Designing a minibinder against phosphoglycolate phosphatase

An asparagine in a loop of phosphoglycolate phosphatase, from Gammaproteobacteria, marks the place where both helices of a 72-residue minibinder meet their target. Around it lie hydrophobic side chains, further asparagines and stretches of accessible backbone. All structures and binding outcomes described here are computed predictions, not measurements.

The target sequence is: MQHIMFDIDGTLIQSYEFDEKCFMDAVHEVTGIAIKNDWETYPHVTDRGVLQTFIERQVPQYSLEELENRVKPVFIQNIEQTIKESPAIEVKGAKRFLLHVLNNNDYIVSVATGGWGETARLKLQSAGFDTDNLIIASSNDHHARIEIMAIAQAKADPSKGLPITYFGDAMWDVKACKTLGVNLVIVGERVQHHQRISDYSSLETVLGLLS

The starting binder is: SLADLPDEELTEIAKPLYEVYKEYVREQARRSGRSSSSSDGDDGAIPFITFRKLFIYAVRRAGAAAADAARR

The predicted pose of the binder on its target:
């Protein structure tokens, strides 16, 4: 049995650009200050983690709890408005691949996202995913991606004995998997990696990259 | 033996066990005295589809371990 763990934005759904815009707009609406989108300079590229660093760099008068409580509702509203106007689009074949591994007893499945859980569910549901059958660890659980991934692992595989394959799309996914010693499949064109797919169109190809 | 049952029968056995598991999870959340900030949904329980997979896996492993011990 294997553990298949997914990121969301850029991995299961084509949401990287609109999620970034919605988040940055929400931070600006609350604080009057534009958060910088040089994410690779941030220690933790997660919704909670980038707020933590934004506070340290630009708005030290806020506590993380205060800023999160004010930003998250605005961000949720921005996401709701965006997906109402234009539903989120899955990465090609993502629903079929996810359903294949969910319906097969050889796999345990989880989601580990840097986003907050509330917006993660909205985006997935908009793209037609059934979120009721998913273990989701998110920025609600921790600010650090590797800790979010450890929480997803603990929920899906309490013994932590199963090999993990993580599906991600960005450099912070490469760094996280290198740190954790986890098998990585990169989805899309954002980063180079020796195990990379453009999408999930070929079930056989994707299954061949698992451990 | 339980380990020899097909997945469909093990799934039916897992259903009442899942109800007990959910009650256990609710009780643990109550005893902690803190609101769970879990993003999994309500009460912090894993989905049934995951629970039954872990149950079947554990049953099949226990059966394999018992068969191996019997050969000694």
């Amino acid at each position: 049995m294997q553990h298949i763990m997914f990121d969301i934005d850029g991995t299961l759904i084509q949401s990287y650009e609109f999620d970034e815009k919605c988040f940055m707009d929400a931070v600006h609406e609350v604080t009057g200050i534009a958060i910088k989108n040089d994410w690779e300079t941030y220690p933790h590229v997660t919704d909670r983690g980038v707020l933590q660093t934004f506070i340290e760099r630009q708005v030290p008068q806020y506590s993380l709890e205060e800023l999160e409580n004010r930003v998250k509702p605005v961000f949720i509203q921005n996401i709701e408005q965006t997906i109402k106007e234009s539903p989120a689009i899955e990465v090609k074949g993502a629903k079929r691949f996810l359903l294949h591994v969910l319906n097969n007893n050889d796999y345990i499945v989880s989601v580990a996202t840097g986003g907050w859980g509330e917006t993660a569910r909205l985006k997935l549901q908009s793209a037609g995913f059934d979120t009721d059958n998913l273990i989701i660890a998110s920025s609600n659980d921790h600010h650090a991606r590797i800790e979010i991934m450890a929480i997803a692992q603990a929920k899906a595989d309490p013994s932590k004995g199963l090999p993990i394959t993580y599906f991600g799309d960005a450099m912070w996914d490469v760094k996280a998997c290198k740190t954790l010693g986890v098998n990585l499949v990169i989805v899309g064109e954002r980063v180079q990696h020796h195990q990379r797919i453009s999408d999930y169109s070929s079930l056989e190809t994707v299954l061949g990259l698992l451990s | 033996s339980l380990a020899d049952l097909p997945d469909e029968e093990l799934t039916e056995i897992a259903k009442p066990l899942y109800e007990v598991y959910k009650e256990y999870v609710r009780e643990q959340a109550r005893r902690s005295g803190r609101s769970s900030s879990s993003s999994d949904g309500d009460d912090g329980a894993i989905p049934f589809i995951t629970f039954r997979k872990l149950f079947i896996y554990a049953v099949r492993r226990a059966g394999a371990a018992a068969a191996d011990a019997a050969r000694r």

At the outset, the binder's first helix reaches that asparagine, target Asn105, through Asp7. The connecting loop lays Ile46 and Pro47 against the target, and the second helix presents Ile49, Thr50, Arg52, Lys53, Leu54 and Tyr57. Each variant is made from the best design so far, called the working design, and is compared with it.

With I49K installed, the binder is predicted to be far inferior. Binder Ile49 rests against target Leu102 and Asn133. Lysine gives up both for a hydrogen bond to target Asn103, and binder Pro47 also loses touch with target Leu134. The new bond probably cannot repay the lost nonpolar packing, and the edit is discarded.

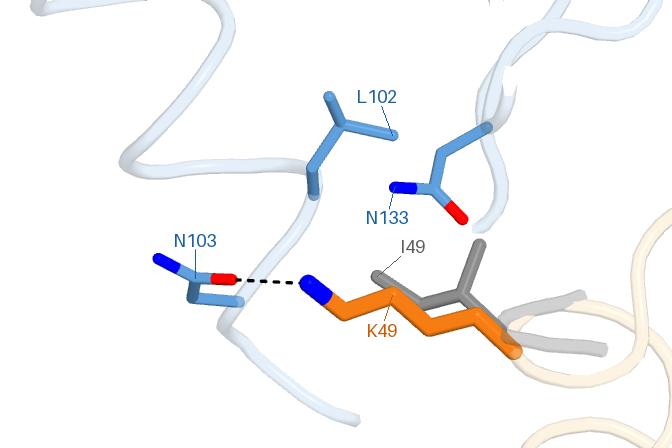
The I49K edit beside target Leu102, Asn103 and Asn133, with the old side chain in gray, the new one in orange and target residues in blue. Only one of the repeated predictions is pictured each time, with dashes for its possible hydrogen bonds; the description keeps to bonds found in a majority of the models.

Y57T, compared with the working design, produces looser predicted binding. The ring of binder Tyr57 spans target Met1 and Leu162, whereas threonine reaches only Met1. The smaller side chain seems to cover too little of this hydrophobic patch, so tyrosine stays.

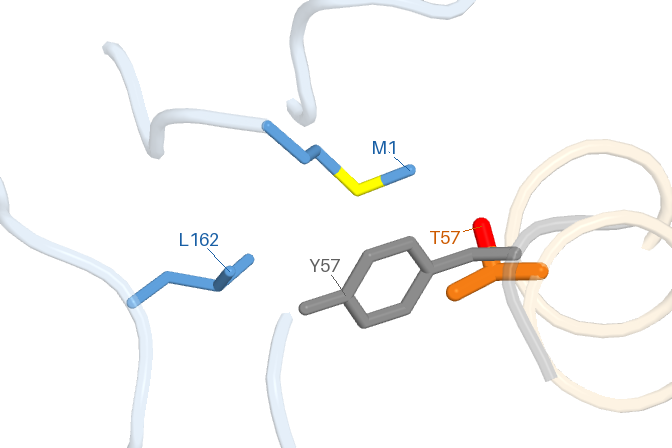
The Y57T edit with target Met1 and Leu162.

For I49M, the computed verdict is worse. Methionine preserves the contact with target Leu102 but not the one with Asn133. Hydrophobicity alone therefore appears insufficient. Both lysine and methionine are flexible and unbranched, and the compact, branched isoleucine may simply fit better. It is retained.

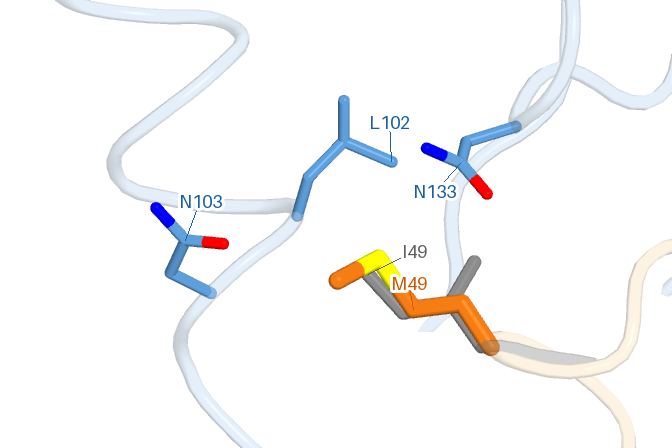
The I49M edit with target Leu102, Asn103 and Asn133.

Predicted affinity following D7P turns out much lower. Binder Asp7 forms a hydrogen bond to target Asn105, but the proline variant cannot be placed on the target with confidence, so its contacts are unknown. Proline has no side-chain group to make that bond and may also disturb the first helix. The edit is dropped.

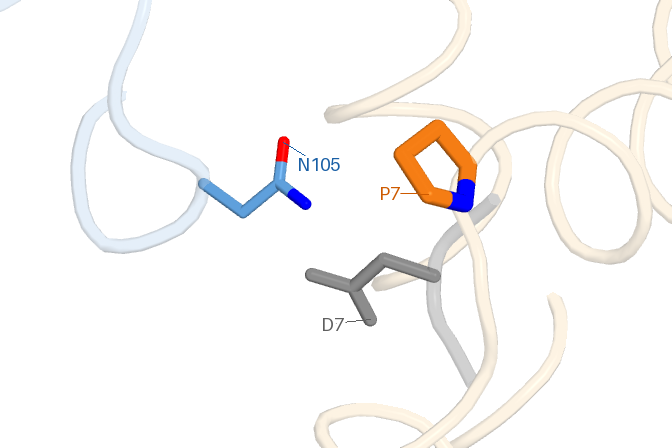
The D7P variant laid onto the earlier design's pose, near target Asn105.

D7Q gives a worse binder in the prediction. Glutamine still bonds to target Asn105, yet elsewhere binder Tyr57 loses its contact with target Leu162. Taken with the proline result, this suggests that the short reach or negative charge of aspartate helps to seat the binder as a whole. The starting sequence remains the working design.

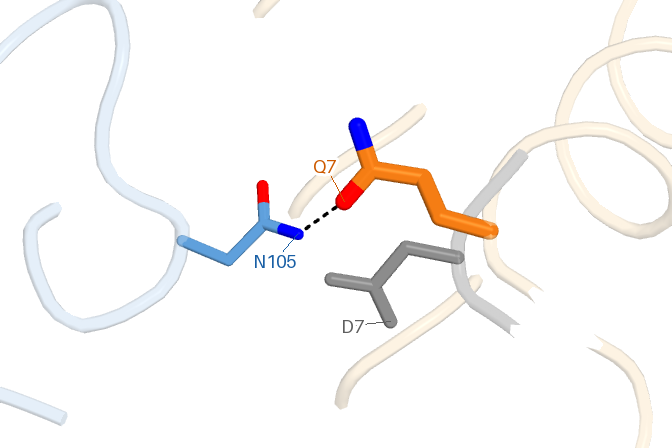
The D7Q edit with target Asn105.

With L54Q, the binder is expected to hold the target more avidly. Binder Leu54 lies against target Ile108. Glutamine maintains that contact and adds hydrogen bonds to the backbone of target Lys155 and Ala156, at the end of a helix. Carbonyl groups at a helix end often lack partners within the helix, and a side-chain amide can supply them. The gain plausibly comes from adding these bonds at little cost in packing. This variant becomes the working design.

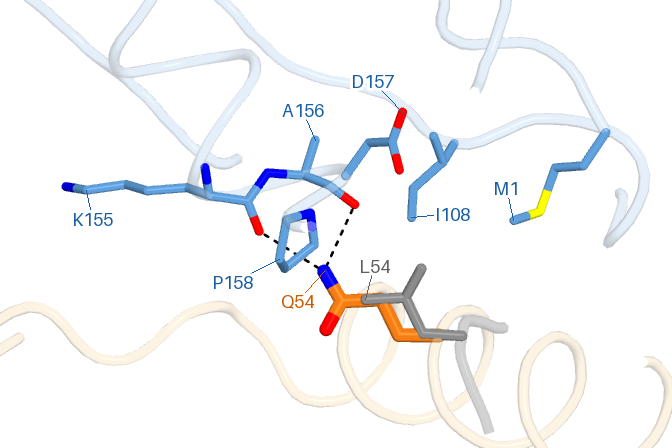
The L54Q edit among target residues including Ile108, Lys155 and Ala156.

With R52M added, the binder is predicted to be superior. Binder Arg52 bonds to target Asn105 in the starting design, but in the working design it only grazes that residue, and methionine does the same. The contacts do not explain the improvement. Methionine is carried forward alongside Gln54.

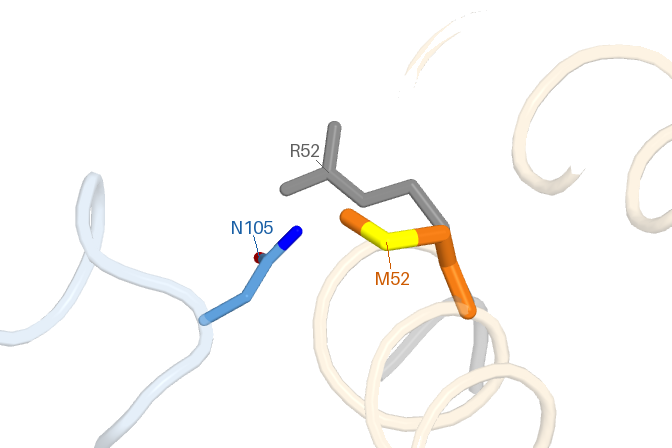
The R52M edit with target Asn105.

K53W, set against the working design, produces far looser modelled binding. Binder Lys53 donates hydrogen bonds to the backbone of target Val101, Leu102, Asn104 and Tyr107, where a helix gives way to a loop and then a strand. It also lies along target Asn105 and Ile108. A slender chain ending in an ammonium group suits such a cluster of carbonyls, and the bulky tryptophan ring presumably can neither fit nor satisfy it. No reliable placement emerges for the variant, and lysine is kept.

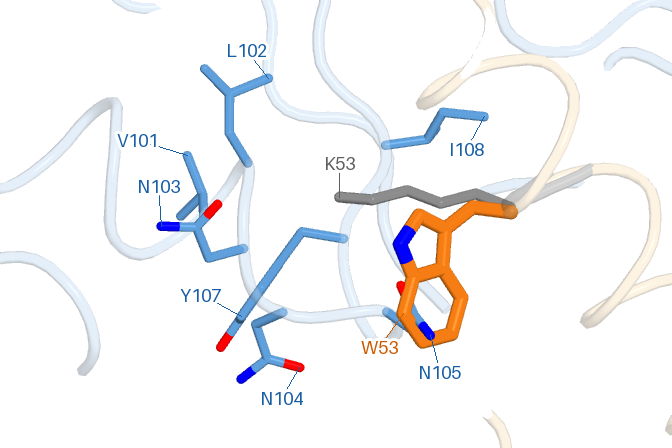
The K53W variant laid onto the earlier design's pose, with target Val101 through Asn105, Tyr107 and Ile108.

For Q28E, the computed verdict is no real difference. Binder position 28 lies in the first helix, and neither glutamine nor glutamate makes lasting contact with the target. The added charge apparently finds no partner there, and the edit is not adopted.

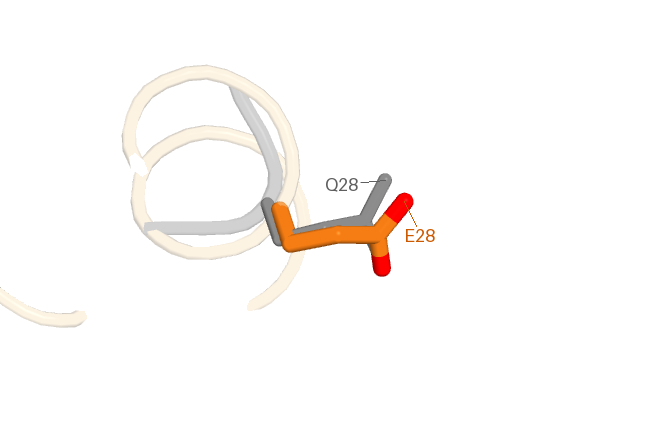
The Q28E edit, with no target residue close enough to be drawn.

Predicted affinity following A3S is essentially unchanged. This position, in the loop at the binder's amino terminus, does not consistently touch the target with or without the hydroxyl group. Alanine stays.

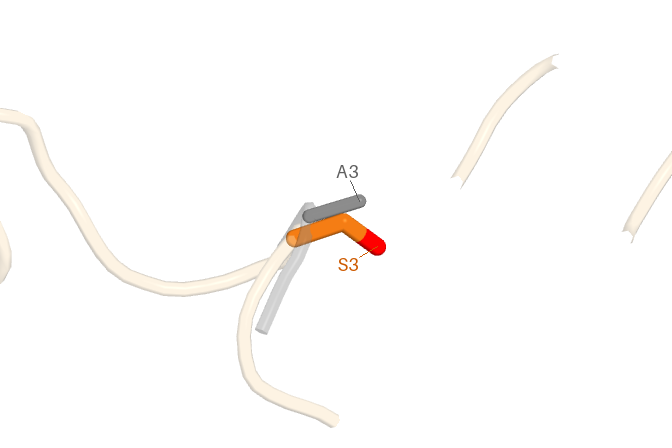
The A3S edit, with no target residue in drawing range.

S39P brings little change in modelled binding. In the working design, Ser39 of the binder's connecting loop has no stable contact. Proline settles against target Glu118 and makes a backbone hydrogen bond to target Arg121, as serine does in the starting design. Contacts from this serine-rich, probably mobile loop may be too transient to add much, and the edit is set aside.

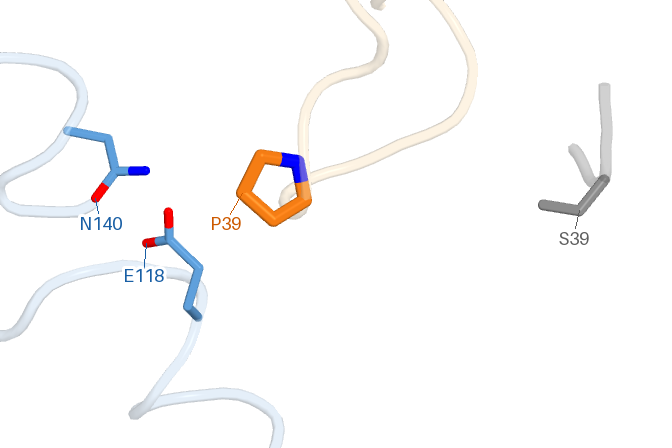
The S39P edit near target Glu118 and Asn140, with the old binder laid onto the new pose.

With S36P, the binder is expected to hold the target much as before. Neither residue at this loop position engages the target steadily. Proline restricts the backbone, but any stiffening brings no evident benefit, so serine remains.

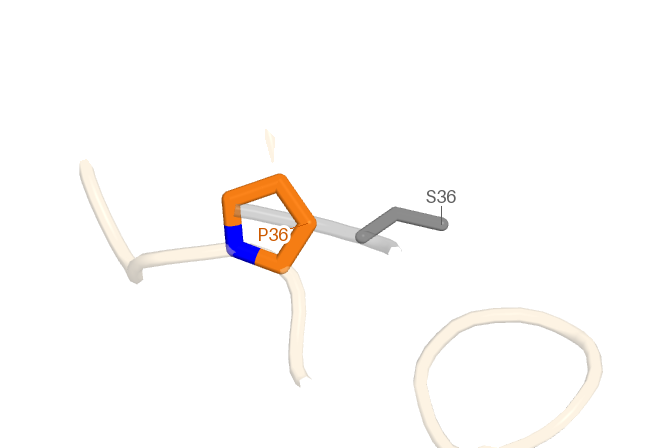
The S36P edit, with no target residue near enough to show.

With D68E installed, the binder is predicted to be about equivalent. The edit lengthens an acidic side chain near the end of the binder's second helix, where neither version finds a regular partner on the target. It is not kept.

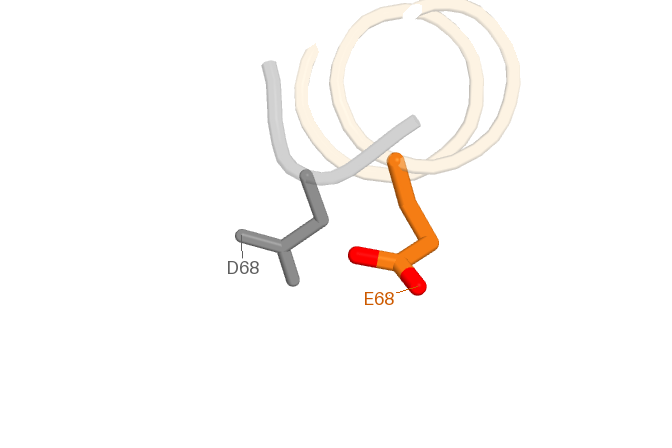
The D68E edit, too far from the target for any of its residues to be drawn.

S38G, compared with the working design, produces similar computed binding. Glycine allows the connecting loop more freedom but, like the serine it replaces, forms no persistent contact with the target. The working design stands.

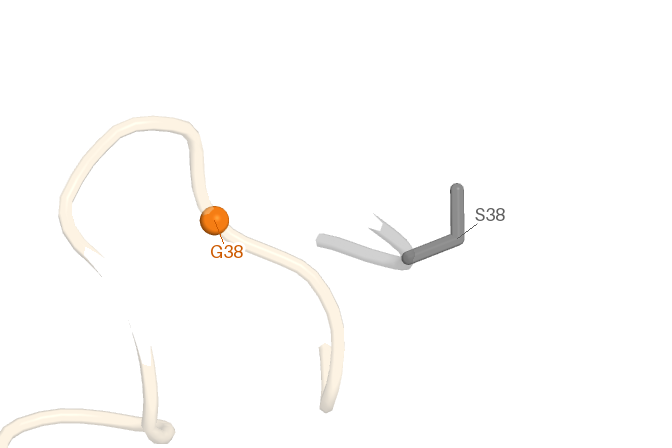
The S38G edit, with the old binder laid onto the new pose and no target residue close enough to show.

For A29R, the prediction is again about the same. Neither alanine nor the much longer arginine gains a hold on the target from this position in the first helix. Binder Ile46 loses its contact with target Ile135, without evident cost in this variant. Alanine is retained.

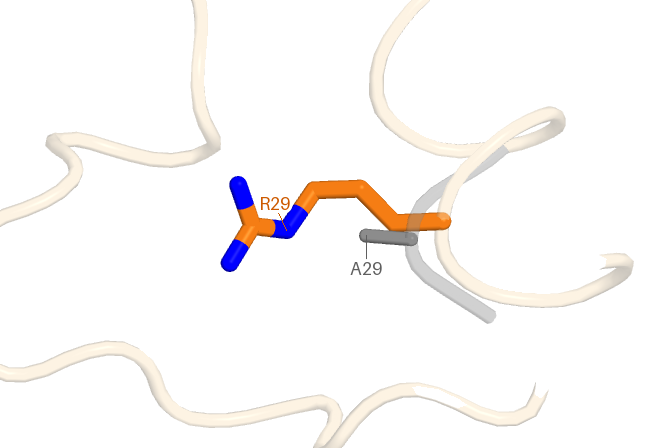
The A29R edit, with no target residue within drawing distance.

Predicted affinity following Y57K turns out much lower. Like tyrosine, lysine touches target Met1 and Leu162, and it adds a salt bridge with target Asp157 and a hydrogen bond to target Ser159. The contacts alone do not account for the loss. A likely reading, consistent with the threonine variant, is that this patch prefers a broad ring, and that the polar bonds do not repay the cost of stripping water from a charge. Tyrosine stays.

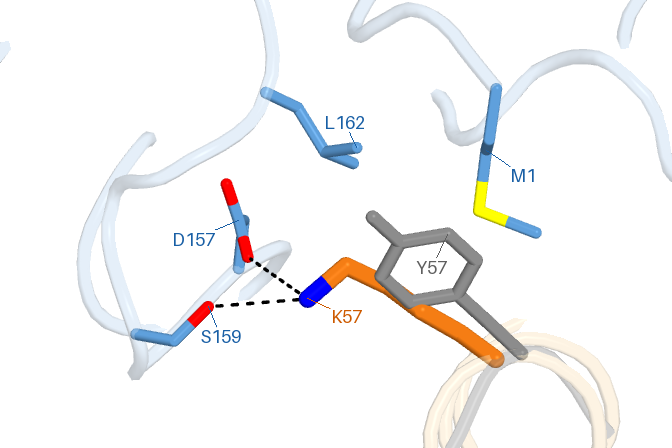
The Y57K edit with target Met1, Asp157, Ser159 and Leu162.

The best design overall carries L54Q and R52M and is predicted to bind far better than the starting binder, with a confidently modelled interface.

Its sequence is: SLADLPDEELTEIAKPLYEVYKEYVREQARRSGRSSSSSDGDDGAIPFITFMKQFIYAVRRAGAAAADAARR

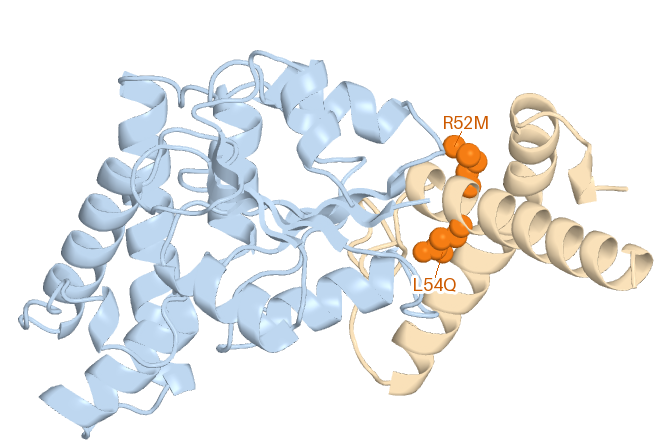
The whole final complex, with the target in pale blue, the binder in pale orange and the side chains changed by R52M and L54Q as orange spheres.

The predictions favor a binder whose second helix combines hydrogen bonds to the target's backbone with closely fitted packing. Lysine at binder position 53 serves the backbone around target Asn104, and glutamine at 54 serves that of target Lys155 and Ala156, although its contact with Ile108 is absent from the final model. Branched isoleucine at 49 suits target Leu102 and Asn133, while aromatic tyrosine at 57 covers target Met1 and Leu162. In the first helix, aspartate at 7 is the preferred partner for target Asn105. Methionine is favored over arginine at 52, for reasons that remain unclear. Binder Ile46, Pro47 and Thr50 complete the packing, but their alternatives are untested.

The predictions disfavor lysine or methionine at binder position 49, threonine or lysine at 57, a bulky ring at 53, and proline or glutamine at 7. Edits at positions with no stable target contact make little difference. Where a new polar bond is favored here, it comes from a neutral side chain reaching the target's backbone, whereas gaining one by putting a charge in place of a well-packed residue carries a large predicted cost.